Student: The target is thiamine diphosphokinase from Rickettsiales: MQDRYRAFYEHIDIGLYHSILALNGDLPDKSFFDIGLPIIAADGAINSLYKMGIIPKVVIGDLDSAKVDLLYTIGNSGEFGARNDGATPISNRRVTSDDVTNFSSIDYTEVIRVPDQNSCDFEKSLQYLENKNLLPAIIVGMSGGYIDHILNNISIFLKNGSIFYAPSIVGYVIKAGETRVFTLSVDTKISLLGFSSAQISTKGLKWELEHYQMSFPGTNSSFNRTICETVSIEVHSGLSLVMIYLEKMKDYGSDII

The starting minibinder is: MTYRLNPPAFQFIRQVSGGDLVGAVEIVAETDDDEELARRLNLDPEQLRVAVAIRDDFERQQQ

Co-folded model of the target and the binder:
Amino acid sequence: MQDRYRAFYEHIDIGLYHSILALNGDLPDKSFFDIGLPIIAADGAINSLYKMGIIPKVVIGDLDSAKVDLLYTIGNSGEFGARNDGATPISNRRVTSDDVTNFSSIDYTEVIRVPDQNSCDFEKSLQYLENKNLLPAIIVGMSGGYIDHILNNISIFLKNGSIFYAPSIVGYVIKAGETRVFTLSVDTKISLLGFSSAQISTKGLKWELEHYQMSFPGTNSSFNRTICETVSIEVHSGLSLVMIYLEKMKDYGSDII
Amino acid sequence: MTYRLNPPAFQFIRQVSGGDLVGAVEIVAETDDDEELARRLNLDPEQLRVAVAIRDDFERQQQ
């Protein structure tokens, strides 16, 4: 009741993860970010984090100084007054030079420029996390944007895998030769997709798969359900995205066949 | 290519950046002329003093 993310915390071992990566999409509430992991933000996520009063440890982005000059010339006011969803915002008073010079330097945000225009902020952030031994990460902000942005995020996630959390959905990548075993409540909704294809066997699902060929485009096992608490998913070949619904959805498509 | 912002500096850059925090940090770091810095970020005199303080801190970080 009080902890909206308890199902997620009970599902994963947070000690296995080294960071939270926040993308430019729908983020969980401020309380999710109090779990003690360093927060790395793609530059596009900064507005949402700021509205929640969250200062990330690292910000990663690409610079376009010409576009920045244009933005500051045309419409830069620099003032914020909006209240976020009832949370206390970062102070709205004007910052002074004494605030900056007299503040302790122990606590800071690193701002990192990655000038590669052939990769997006999500890709840049994953490379940074790998280089700093901050993987695996919990990725948030995967969804909530335009559908093409969501598809691109999934494409990048599938290549470099960690875990994503789009409340109430947790996402995993399972690669050829891997078997994942999950402990889940009975009647948990689970979707399995192959990218571009996967041959999969399962144990503990309502619609069991046995060396079943999935593909995108093609046929997959969306909205399957658990019938056992121990669920096994083996990928014989290819690559699978597995999405698990950690909270029971109120009467929405729970028996889709 | 890497700069550190203490919490007041982060708040200031976010407030003046117009949604591009990384770009605003680079403008502060690379703009040597105070009038040009004020023009690029549309700063009033008090804001310019803050931006100059941040630029000075960036220079110390690079040493």

All structures here are computed rather than measured, as is every verdict on whether binding rises, falls or holds.

Does p.Asp20Asn make the binder less effective at binding the target?

Tutor: No, it is predicted to be more effective. The binder's loop residue Asp20 sits near the target's Asp43, both negatively charged. Asparagine, similar in size but neutral, rests against target Leu63, Val68 and Leu71. Relief of repulsion probably explains the gain. This variant becomes the parent sequence, the design that subsequent replacements build on and are compared with.

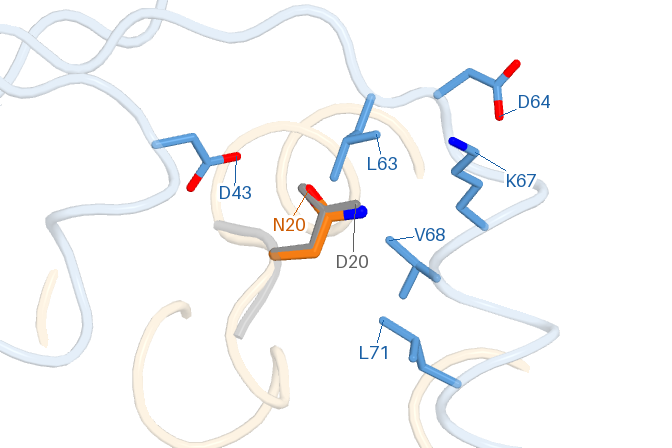
Binder p.Asp20Asn, with the old side chain gray, the new one orange, and target residues including Asp43, Leu63, Val68 and Leu71 blue. In every panel, a dashed line is a polar contact in that particular model; the description keeps to bonds found in a majority of the models.

Student: Is combining p.Gln11Asp, p.Gln15Arg and p.Arg49Ala neutral for binding?

Tutor: Yes, neutral in the prediction. In the binder's first helix, position 11 gives up a hydrogen bond to the backbone of target Ser91, but Arg15 takes it over, and both new residues hydrogen-bond to target Tyr50. In the fourth helix, Ala49 makes a backbone hydrogen bond to target Ser97, which arginine only grazes. The exchanges may balance out, and the parent sequence stays.

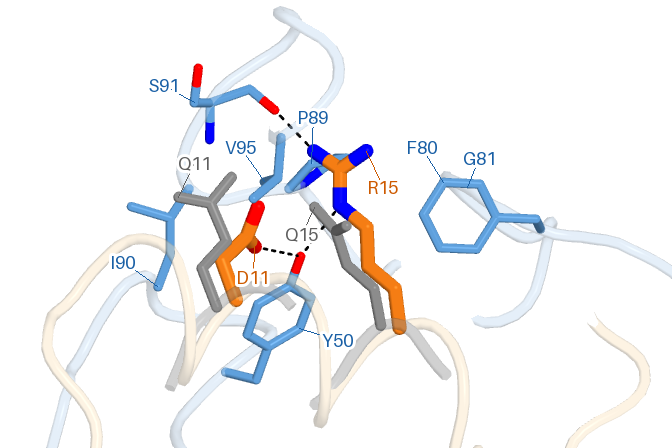
Binder p.Gln15Arg and p.Gln11Asp with target Tyr50, Pro89, Ser91 and Val95.

Student: Were the binder to carry p.Gln11Asp and p.Arg14Val, how would it fare?

Tutor: Better than the parent sequence, by prediction, so both are kept. Binder position 11 leaves target Ser91 and Val95 for Tyr50. Position 14 loses arginine's hydrogen bond to target Asn47, while valine nestles against Ile46 and Tyr50. A compact nonpolar side chain plausibly suits that patch, though neither replacement is tested alone.

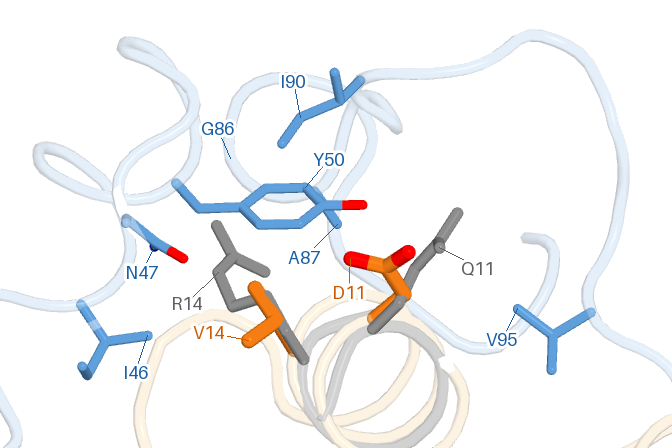
Binder p.Arg14Val and p.Gln11Asp with target Ile46, Asn47, Tyr50 and Val95.

Student: Should the variant with p.Arg4Lys, p.Phe10Trp and p.Ile27Met be considered a downgrade?

Tutor: Yes, a predicted downgrade, and it is dropped. Lys4, on the binder's strand, keeps arginine's contact with target Tyr108. Trp10, in the first helix, adds target Ile46 and Val59 but loses Tyr50. In the second helix, position 27 moves from target Val68 to Leu71. Tryptophan's bulk or methionine's flexibility might be responsible, but this trial cannot separate them.

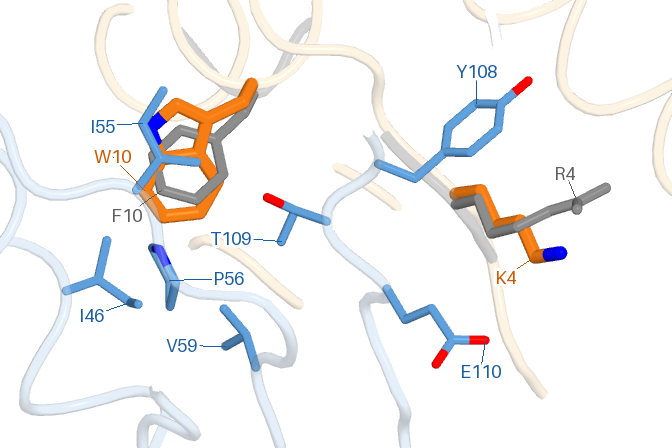
Binder p.Phe10Trp and p.Arg4Lys with target Ile46, Ile55, Val59 and Tyr108.

Student: Do p.Pro7Ile and p.Ala9Ile bring about stronger binding?

Tutor: No, modelled binding weakens greatly, so neither is kept. At the start of the binder's first helix, position 7 swaps target Phe103 and Asp107 for Tyr50, Ile55 and Ile90, while position 9 stays against target Val100. The binder shifts, and its Met1 loses a backbone hydrogen bond with target Arg113. Proline's rigidity may help align strand and helix, or the larger Ile9 may crowd the interface.

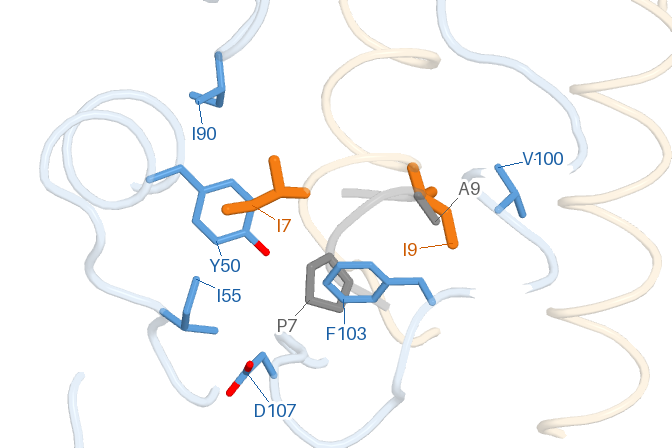
Binder p.Pro7Ile and p.Ala9Ile with target Tyr50, Val100, Phe103 and Asp107.

Student: Weaker or stronger: the binder with p.Leu41Phe?

Tutor: Much weaker, as computed, and it is discarded. Neither side chain at this third-helix position has a lasting contact with the target. Yet the binder moves, and its Phe10 leaves target Pro56 and Thr109 for Ile46. The larger ring may disturb the binder's own packing, altering the interface indirectly.

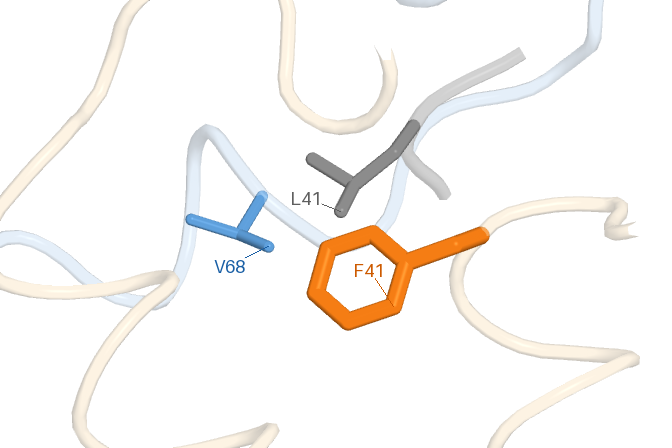
Binder p.Leu41Phe with target Val68.

Student: Does p.Val22Ile render the binder less effective?

Tutor: No, it is expected to be about equally effective. In the binder's second helix, Val22 touches target Asp43, Gly61, Val111 and Arg113. Isoleucine keeps all but Val111, although backbone hydrogen bonds to Asp43 disappear. The extra carbon seems tolerated without benefit, so valine stays.

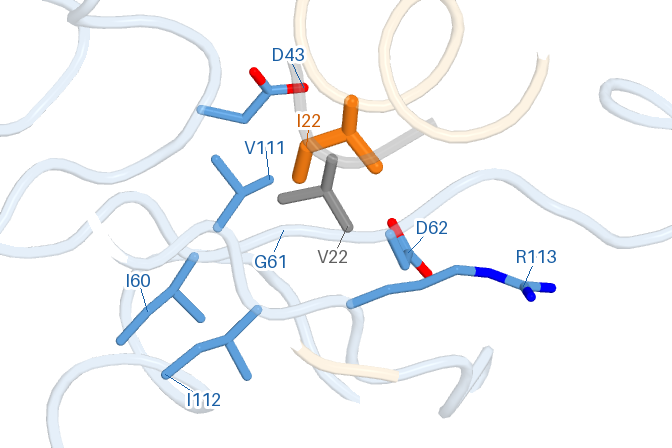
Binder p.Val22Ile with target Asp43, Gly61, Val111 and Arg113.

Student: Is p.Gly18Val with p.Arg39Leu a neutral change?

Tutor: No, it is predicted to be highly detrimental, and both are dropped. Binder Gly18, in a loop, only skims target Asn47, Leu71 and Arg83, as third-helix Arg39 does target Tyr72 and Asn76. The variant cannot be placed reliably on the target, so its contacts are unknown. Perhaps the loop needs a backbone shape that glycine allows and valine resists, but Leu39 could contribute.

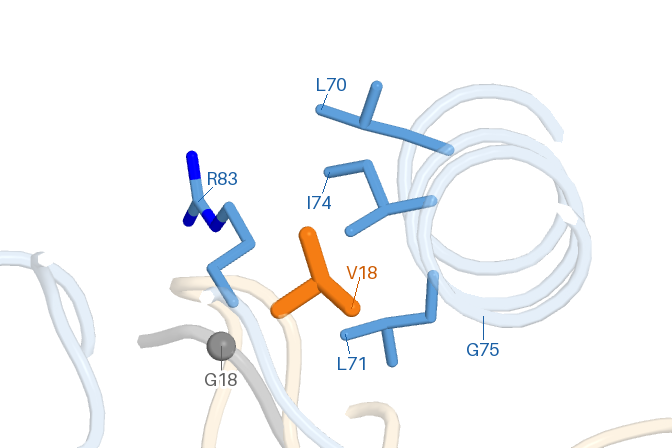
Binder p.Gly18Val, overlaid on the parent sequence's pose, with target Leu71, Ile74, Gly75 and Arg83.

Student: How would a binder carrying p.Pro7Val, p.Val25Asn and p.Arg39Ile fare?

Tutor: It is expected to do worse, so the parent sequence stands. Binder position 7 again leaves target Phe103 and Asp107, now for Ile55. Second-helix position 25 still meets target Val111, but sets a polar amide against a nonpolar side chain. Binder Ile39 makes firmer contact with target Tyr72. Losing proline fits the earlier setback, though no single cause is isolated.

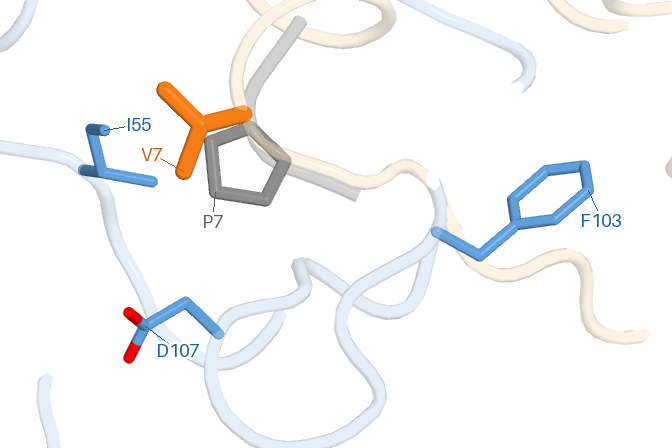
Binder p.Pro7Val with target Ile55, Phe103 and Asp107.

Student: Does p.Asp44Val with p.Val50Leu count as a downgrade?

Tutor: No, the prediction is essentially a lateral move, and neither is adopted. The binder's loop residue 44 loses its salt bridge with target Arg94. In the fourth helix, Leu50 retains target Val95 and Thr96 and also reaches Val100. The effects may cancel, or both may be small.

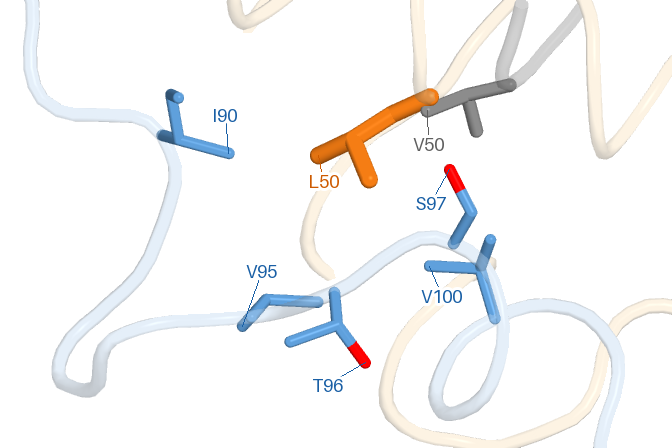
Binder p.Val50Leu with target Val95, Thr96 and Val100.

Student: Does p.Val50Ala give stronger binding than the parent sequence?

Tutor: No, computed binding roughly matches it. Alanine only brushes target Val95 and Thr96, where valine sits snugly, while binder Gln47 gains contact with target Arg94. Side-chain size at binder position 50 apparently matters little over this range. Valine remains.

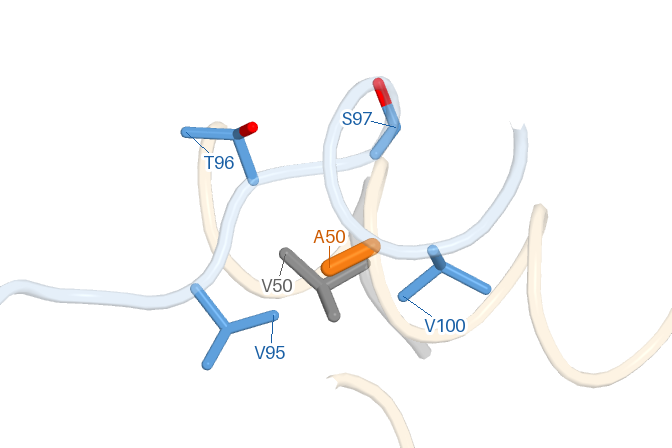
Binder p.Val50Ala with target Val95, Thr96 and Ser97.

Student: Weaker or stronger with p.Arg4Lys alone?

Tutor: Neither, by prediction, so arginine stays. Both long, positive side chains lie against target Tyr108. This suggests that the earlier loss involving this replacement comes from p.Phe10Trp, p.Ile27Met or their combination.

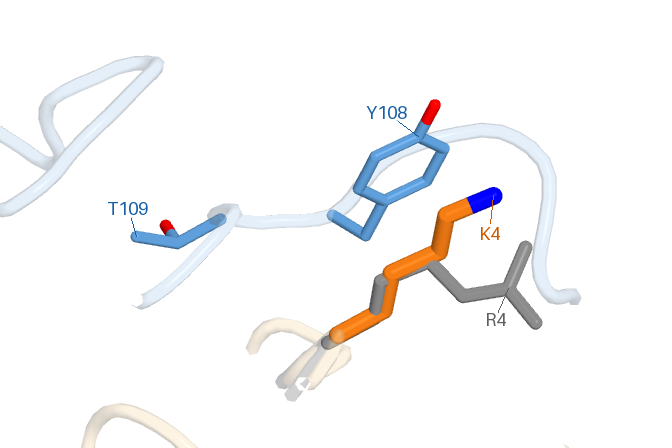
Binder p.Arg4Lys with target Tyr108 and Thr109.

Student: Do p.Phe12Val, p.Gln15Ala and p.Asn20Asp make the binder less effective?

Tutor: Yes, less effective as modelled, and none is kept. In the binder's first helix, Val12 retains target Val95 and adds Phe80, while Ala15 loses glutamine's hydrogen bond to target Tyr50. Asp20 touches target Lys67 but returns a negative charge beside Asp43, and the binder repositions. Renewed repulsion agrees with the first trial, although the other replacements may share the blame.

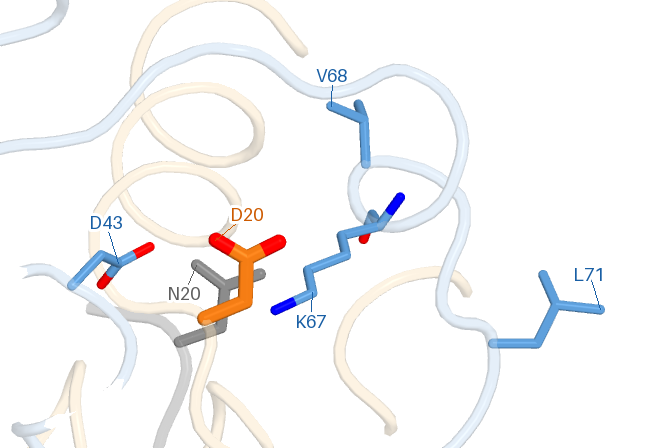
Binder p.Asn20Asp with target Asp43, Lys67, Val68 and Leu71.

Student: Are p.Phe10Tyr, p.Gln15Arg and p.Arg39Gln together neutral for binding?

Tutor: No, they bring a large predicted benefit, and all enter the parent sequence. Binder Tyr10 loses target Tyr50 but keeps a ring against Ile55, Pro56 and Thr109. Position 15 trades its hydrogen bond to target Tyr50 for contacts with Ala82, Arg83 and Thr88. Gln39 rests on target Tyr72 and hydrogen-bonds to it, where arginine hardly makes contact. That bond and Arg15's reach may both help, but credit belongs to the set, especially as Arg15 also appears in a neutral trial.

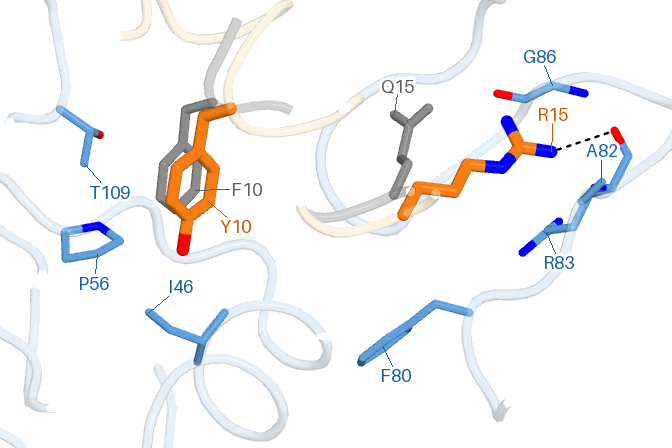
Binder p.Phe10Tyr and p.Gln15Arg with target Pro56, Ala82, Arg83 and Thr109.

Student: Were the binder to carry p.Phe12Ala, how would it compare?

Tutor: Likely on par with the parent sequence, the prediction says. Binder Phe12 now scarcely reaches target Val95, and alanine sits against that residue, so the ring seems dispensable. The replacement is not carried forward.

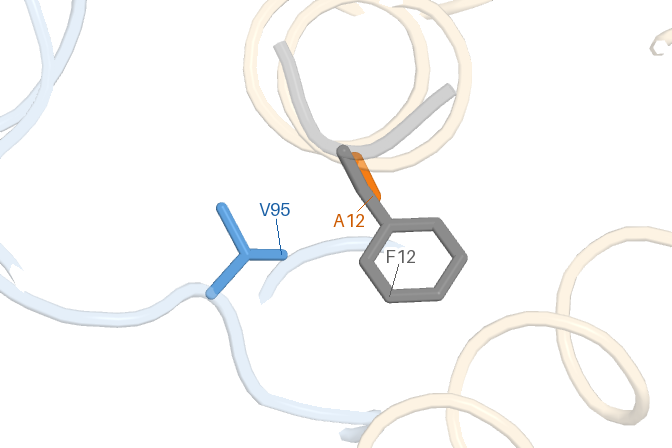
Binder p.Phe12Ala with target Val95.

Student: Which design is best overall?

Tutor: The one with p.Phe10Tyr, p.Gln11Asp, p.Arg14Val, p.Gln15Arg, p.Asp20Asn and p.Arg39Gln. It is predicted to bind far better than the starting design, with a confidently modelled interface: MTYRLNPPAYDFIVRVSGGNLVGAVEIVAETDDDEELAQRLNLDPEQLRVAVAIRDDFERQQQ

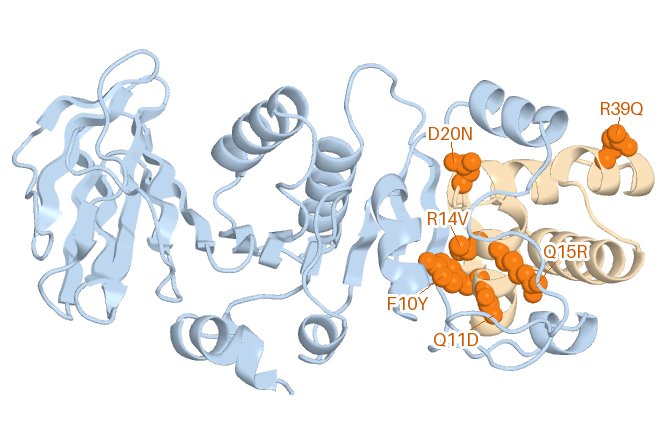
The final complex, with the target pale blue, the binder pale orange, and side chains that differ from the start as orange spheres.

Student: What does this target want from a binder?

Tutor: The predictions favor a strand whose Met1, Tyr3 and Leu5 pair backbone to backbone with target Arg113, Val111 and Thr109. Alongside it, the binder's nonpolar Leu21, Val22 and Val25 cover target Val111, and its Glu26 forms a salt bridge with target Arg113.

In the binder's first helix, they favor proline at 7, a single aromatic ring at 10 against target Ile55 and Pro56, a hydrogen-bonding aspartate at 11 for target Tyr50 and Thr88, a compact nonpolar residue at 14, and arginine's long side chain at 15. Neutral amides suit binder position 20, near target Asp43, and position 39, against target Tyr72. Only Asn20's benefit is isolated, while the other gains come from combinations. Binder positions 4, 12 and 50 appear tolerant.

The predictions argue against negative charge at binder position 20 and phenylalanine at 41. Less certainly, because these changes come in groups, they also discourage replacing Pro7 or Gly18, enlarging position 10 to tryptophan, and making position 25 polar.